Student: The target is a GINS subunit domain-containing protein from unclassified Candidatus Bathyarchaeota: MSINDFETDYESSMIKARVVHDTPELFFSGKTFGPFKVGDEIQIPRWLAKELTKNRIVKILDEKPLEVPDLAKIHWRESIPESREIPPLDYDFYSKLKELLRELSEKKDKDQSQKALFENALSQSKDIINCRLHKIVYLATNPSITVVTIKKMTAEERRLYNDLRSIIDEWKNKILHLEDEK

The starting minibinder is: SEELEELTEEVMEVENEEEAEKMIKKLERKKKEASPEDKEYYEFLKGLAQLMAWIKKIRKKMREGNQ

In silico complex, binder last:
């Protein structure tokens, strides 16, 4: 778990959750949290909801799965010309994408309509991934991108960006043959 | 910063209020030497330590309630 997991706009966004086990009061960061009773609906930061769900204290509400029309909208947005900026995606977009593709793949053998839906979704997914890969590689050549830009990336994309930053910096240092301690 | 990431992992492993209080004292000491940008994150980690202890207390009650 990294610092970015707690300070990103996505992880700090408020989401709705239902309490599934009574909780005592907690004083947290200058605020009073709880007490809560089973059945209460509360709005909490996403990072907190993840921890409470992991411990079976709450259940996240209003989490919308990725749907075919949503994928098409994202595909269109990624295809806009002249965009060097990366459009924002949900932190968990690729997890939702995998689930959508799995569901469509299970249905593809039923008829030609279902097969076409799967093939089109897969094609759009590949296009989205390629478009975003190019943008992430470009951003990784710049050592000074903003936190706002990083927050537009998914969990997997942030890891990729950081790995690329490390590889690129190491390569440049080898080319320049610099020794910081000499 | 790598130090902040290591501290975050330590905080996530807090099991009770005693460990939380020890972690808070450690975090307060390190906060005094931190850059201004990092001071807010140290405050967050102190709160997170309290949260982790709170979660573990609730988990313990869940186990006792199942008896």
């Amino acid at each position: 778990m990294s610092i970015n997991d707690f300070e990103t706009d996505y992880e700090s966004s408020m989401i709705k959750a239902r309490v599934v086990h009574d909780t005592p009061e907690l004083f947290f960061s200058g605020k009073t949290f709880g007490p809560f009773k089973v059945g209460d609906e509360i709005q909490i930061p996403r990072w907190l909801a993840k921890e409470l769900t992991k411990n079976r204290i709450v259940k996240i509400l209003d989490e919308k799965p990725l749907e075919v029309p949503d994928l098409a909208k994202i595909h269109w947005r990624e295809s806009i010309p002249e965009s060097r900026e990366i459009p924002p995606l949900d932190y968990d977009f690729y997890s939702k994408l995998k689930e959508l593709l799995r569901e469509l793949s299970e249905k593809k053998d039923k008829d030609q309509s279902q097969k076409a839906l799967f093939e089109n979704a897969l094609s759009q997914s590949k296009d989205i991934i390629n478009c975003r890969l190019h943008k992430i590689v470009y951003l990784a050549t710049n050592p000074s991108i903003t936190v706002v830009t990083i927050k537009k990336m998914t969990a997997e994309e942030r890891r990729l960006y950081n790995d690329l930053r490390s590889i690129i910096d190491e390569w440049k240092n080898k080319i320049l043959h610099l020794e910081d301690e000499k | 910063s790598e130090e902040l990431e290591e501290l975050t992992e330590e905080v996530m492993e807090v099991e009770n209020e005693e460990e939380a209080e020890k972690m808070i004292k450690k975090l307060e000491r390190k906060k005094k030497e931190a850059s201004p940008e990092d001071k807010e994150y140290y405050e967050f980690l102190k709160g997170l330590a309290q949260l982790m202890a709170w979660i573990k207390k609730i988990r313990k009650k869940m186990r006792e309630g199942n008896q």

Where do they meet?

Tutor: Mainly along the binder's third helix, with help from its first. The target offers its N-terminus (M1 to E7), a loop and strands (H21 to F33), and a helix with the loop after it (W47 to I57). All structures and outcomes here are computed, not measured. Each trial is compared with the incumbent, the best design so far.

Student: Binder M62 lies against target H21 and I57. What does M62H do?

Tutor: It brings a large predicted loss, with no reliable placement on the target. A rigid, polar ring may fit less well than flexible methionine.

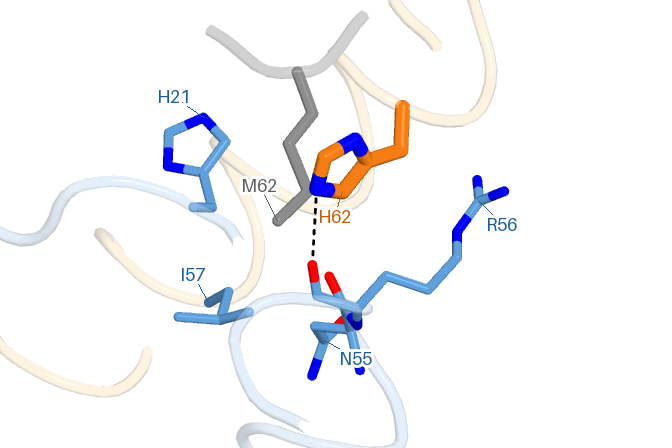
M62H near target H21, N55, R56 and I57, with the old side chain gray, the new orange and the target's residues blue. These views use one predicted model apiece and draw its polar contacts as dashes; the text counts only contacts that most of the models share.

Student: Binder F44 packs against target F6 and W47. What about F44L?

Tutor: It ranks far lower, and its docking is uncertain. Leucine keeps the hydrophobicity but probably cannot replace a flat ring against two aromatics.

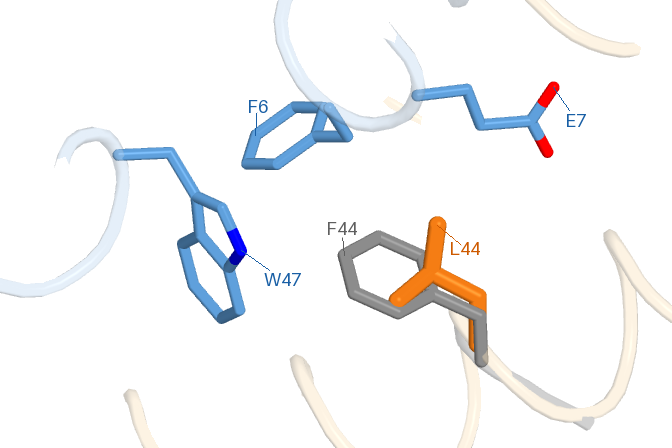
F44L, laid onto the earlier pose, with target F6, E7 and W47.

Student: And F44M there, together with E5H, where the binder's glutamate touches target I3?

Tutor: That is a much poorer predicted binder, again without a dependable pose. Losing the ring could explain it, but the swaps cannot be separated.

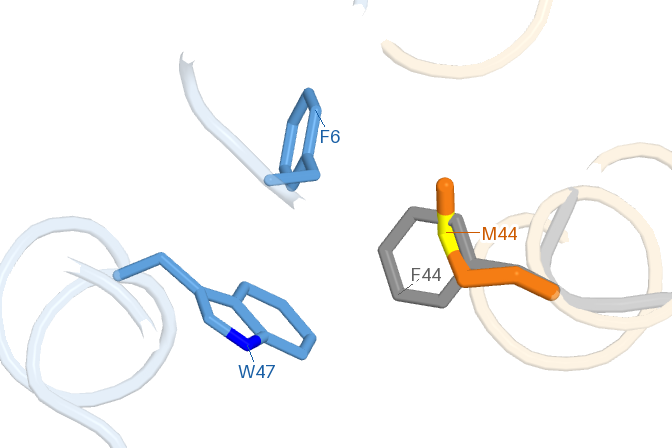
F44M, laid onto the earlier pose, with target F6 and W47.

Student: Binder R59 rests on target N55, near the like charge of target R56. How does R59L fare?

Tutor: The predicted effect is strongly negative. Leucine still touches N55, but contacts with target M1, I3 and P24 disappear. Arginine's reach and polarity may matter more than the repulsion.

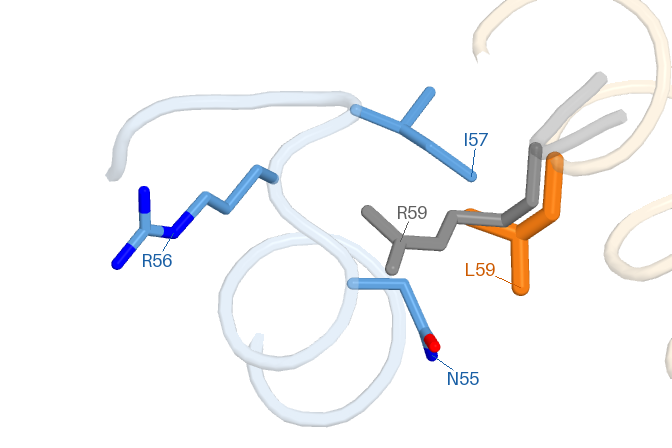
R59L beside target N55, R56 and I57.

Student: What does F44Q do against target F6 and W47?

Tutor: It gives a large predicted loss and no trustworthy pose. A polar amide seems a poor partner for those rings.

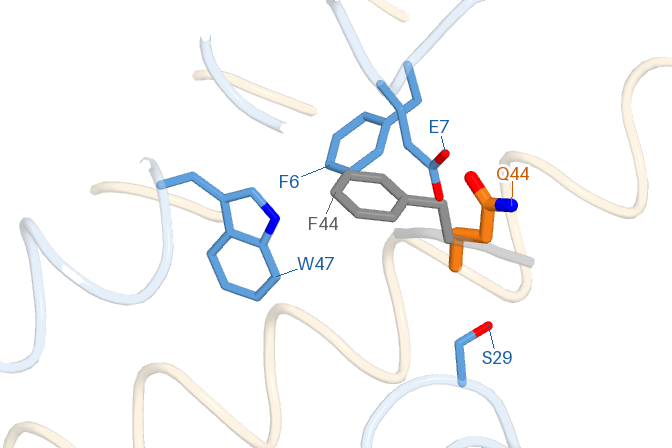
F44Q with target F6, E7, S29 and W47.

Student: Binder I58 touches target T23, P24 and I57. What happens with I58L?

Tutor: It ranks much lower. Leucine keeps I57 but trades T23 and P24 for H21, and binder W54 loses its hydrogen bond to P24's backbone. Isoleucine's branching near the backbone likely fits this loop better.

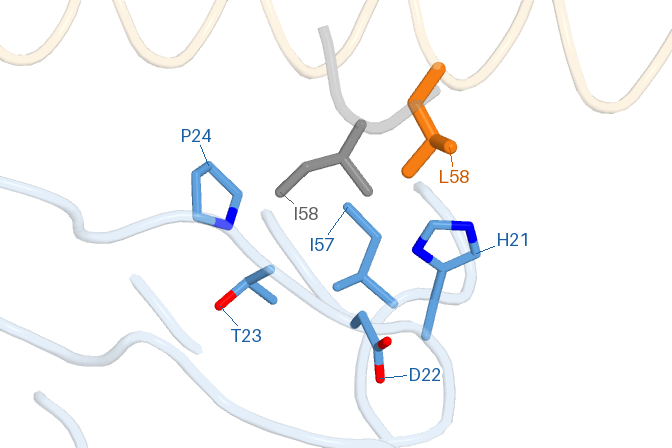
I58L with target H21, D22, T23, P24 and I57.

Student: The next trial pairs E9R and Y41R. Binder E9 has no steady contact, and Y41 touches target I3.

Tutor: This is a predicted gain, and both swaps enter the incumbent. R41 keeps I3, hydrogen-bonds to target N4 and forms a salt bridge with target E7, while R9 only grazes target M1. Binder E5 moves from I3 to hydrogen-bond with target S2, and binder L45 replaces L4 against I3. R41 is the likelier contributor, though neither swap appears alone.

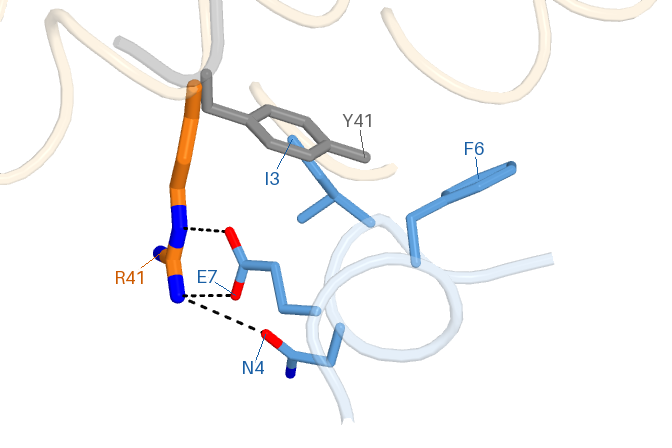
Y41R with target I3, N4, F6 and E7.

Student: Binder W54 covers target T23, L26 and F33 and hydrogen-bonds to P24's backbone. What about W54F, with I58R against target T23, P24 and I57?

Tutor: The pair ranks far lower and has no settled placement. Phenylalanine cannot donate that bond, and arginine brings charge to a largely nonpolar patch; either could be responsible.

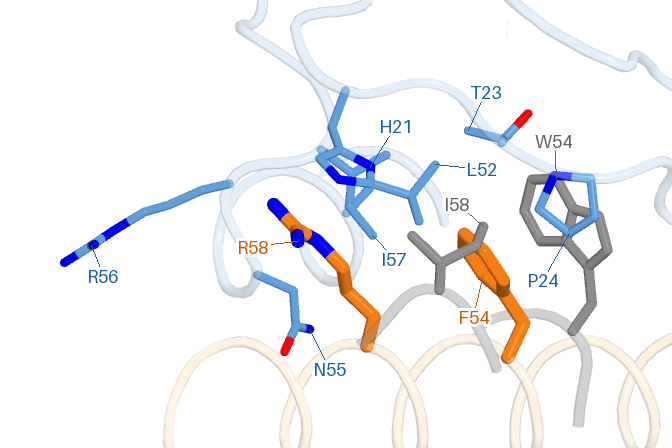
W54F and I58R with target H21, T23, P24, L52, N55, R56 and I57.

Student: What of E5L with R41D? Binder E5 bonds to target S2, and R41 engages target I3, N4 and E7.

Tutor: The predicted loss is large, and the pose unreliable. Leucine's side chain cannot hydrogen-bond, and aspartate would presumably repel E7.

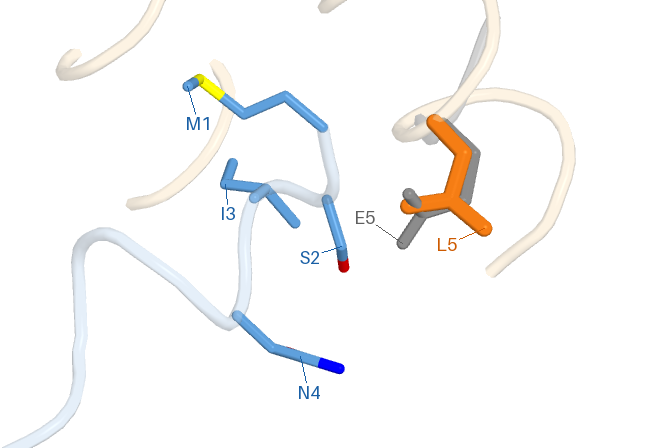
E5L, laid onto the earlier pose, with target M1, S2, I3 and N4.

Student: Then E5M, at that same S2 contact, with E43T, where the binder has no steady partner?

Tutor: It is a far poorer predicted binder, with no convincing docking. The missing bond to S2 is a suspect, but threonine may also weaken the helix.

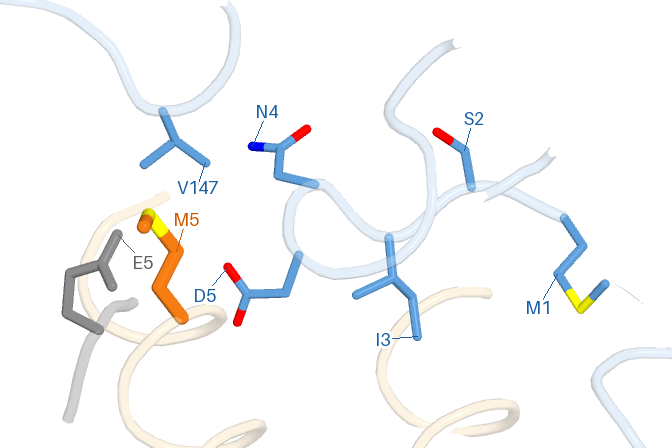
E5M with target M1, S2, I3, N4, D5 and V147.

Student: Binder T8 brushes target M1, S2, I3 and F6. How about T8G, plus I58L at target T23, P24 and I57?

Tutor: The predicted effect is negative. Glycine makes no steady contact, L58 again turns toward target H21, and binder E5 loses its bond to S2. Since I58L ranks lower alone, glycine need not be the cause.

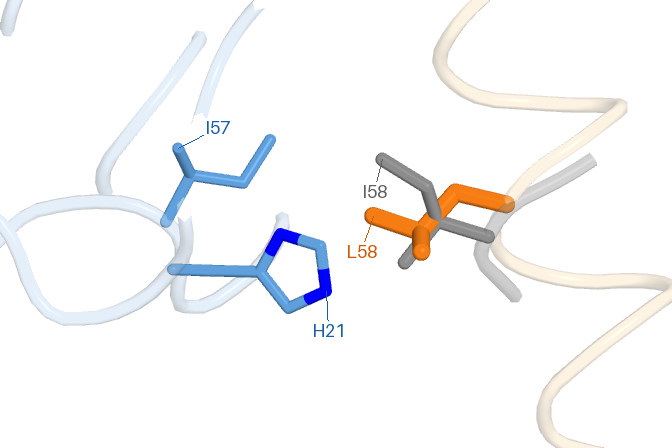
I58L with target H21 and I57, the old binder laid onto the new pose.

Student: Binder Q50 leans on target F28. What does Q50A do?

Tutor: It ranks higher and becomes the incumbent. Alanine keeps the contact, and binder K46 now reaches F28 too. A small, helix-favoring residue plausibly lets that ring settle closer.

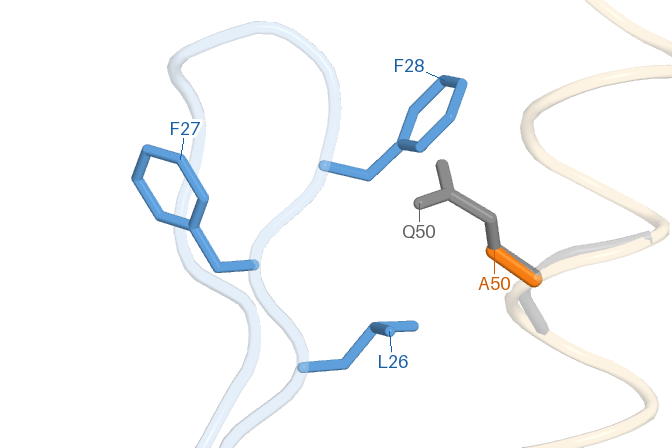
Q50A with target L26, F27 and F28.

Student: Binder M12 touches target M1, and I55 touches target L52, N55 and I57. What about M12K with I55V?

Tutor: Together they bring a large predicted loss. K12 forms a salt bridge with target E51 but approaches target K54, and V55 retains only N55. Lost hydrophobic packing may outweigh the new charge pair.

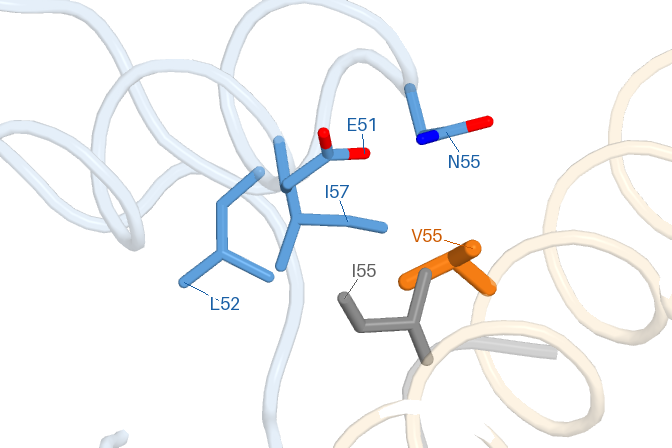
I55V with target E51, L52, N55 and I57.

Student: And W54Y, where tryptophan meets target T23, P24, L26 and F33?

Tutor: It ranks far lower. Tyrosine packs against P24 and L26 and bonds to target E25's backbone instead, giving up T23 and F33. The smaller ring apparently cannot span the patch.

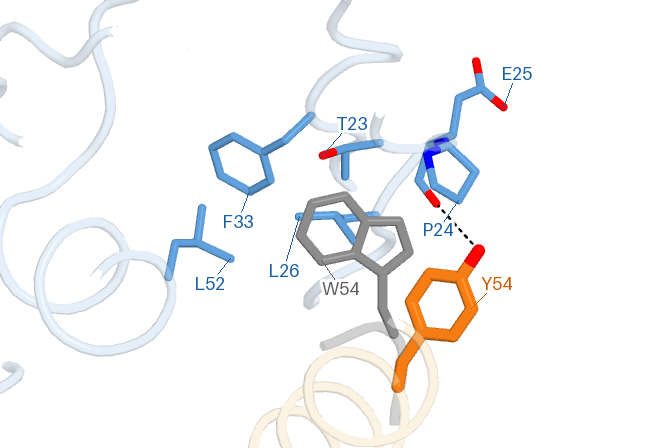
W54Y with target T23, P24, E25, L26, F33 and L52.

Student: In the incumbent, binder M62 touches target H21. What does M62E do?

Tutor: The predicted effect is strongly negative, despite a salt bridge to target R56. The H21 contact goes, and binder K46 and A50 leave target F28. As with histidine, a polar replacement seems unsuitable.

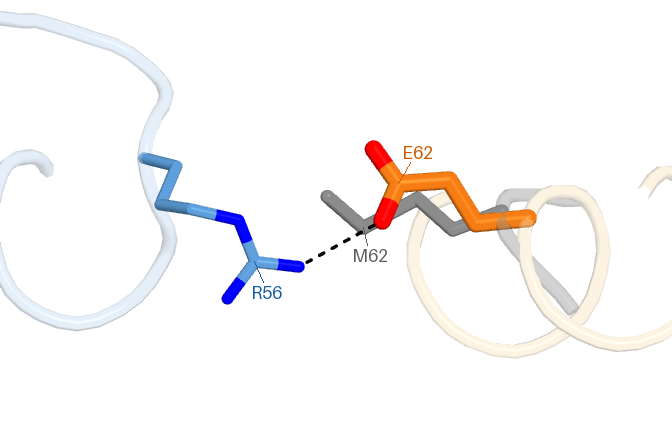
M62E with target R56, the old binder laid onto the new pose.

Student: Binder F44 and L48 both touch target F6 and W47, and F44 also reaches I3. What about F44I with L48F?

Tutor: That is a much poorer predicted binder, and its pose shifts. I44 keeps only W47, while F48 meets target F28, W47 and E51. Neither holds F6, suggesting that a ring one turn along is no substitute.

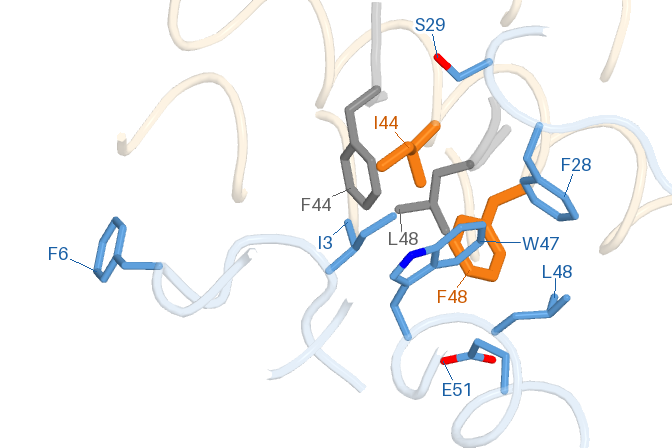
F44I and L48F with target I3, F6, F28, S29, W47, L48 and E51.

Student: How about A50P, beside target F28, with W54F at target T23, P24, L26 and F33?

Tutor: The predicted loss is large. P50 has no steady contact, and F54 touches target T23, P24 and I57 without the hydrogen bond. Proline probably distorts the helix too, so the causes are entangled.

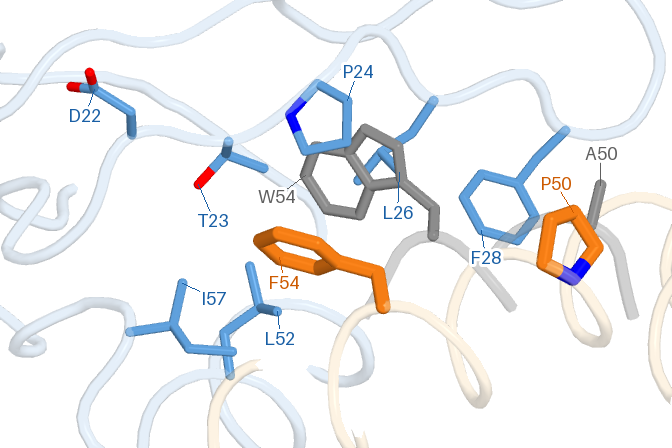
A50P and W54F with target D22, T23, P24, L26, F28, L52 and I57.

Student: Binder R41 engages target I3, N4 and E7, and R59 now bonds to target N55's backbone. What do R41Y and R59L give?

Tutor: They rank far lower, with no credible pose. Neither side chain can make the lost interaction, the salt bridge or the backbone bond. R59L is already a predicted loss alone, so tyrosine's share is unclear.

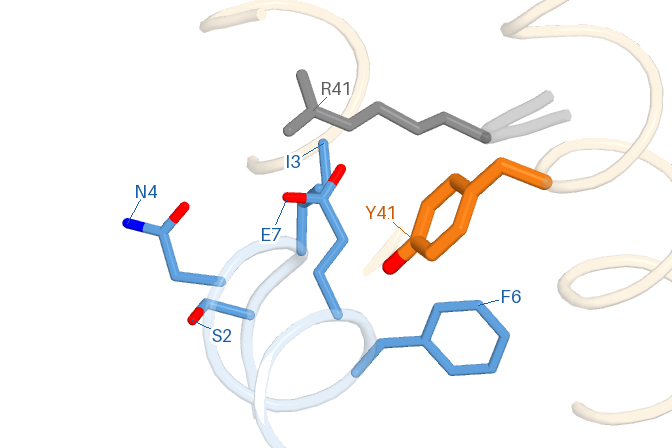
R41Y with target S2, I3, N4, F6 and E7.

Student: Which design comes out best?

Tutor: The one carrying E9R, Y41R and Q50A, which ranks higher than the start and has a confidently predicted interface: SEELEELTREVMEVENEEEAEKMIKKLERKKKEASPEDKERYEFLKGLAALMAWIKKIRKKMREGNQ

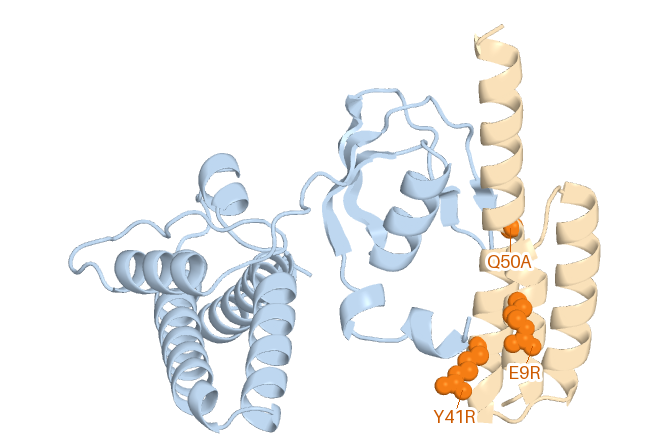
The final complex, target pale blue and binder pale orange, with side chains that differ from the start as orange spheres.

Student: So what does this target want from a binder?

Tutor: The predictions favor a helix with closely fitted hydrophobic side chains: F44 against target F6 and W47, W54 across target L26 and F33 while bonding to P24's backbone, I58 at the target's T23 and P24, and M62 at target H21. Binder L48, L51 and I55 complete that face, though none is tested alone.

At the edges, they favor small A50 beside target F28, long, polar R59 at target N55 and, less certainly, R41 facing target E7 and E5 bonding to target S2. They argue against removing the ring at binder position 44, shrinking it at 54, changing the branching at 58, or giving up hydrophobic packing for a salt bridge, and probably against proline within this helix.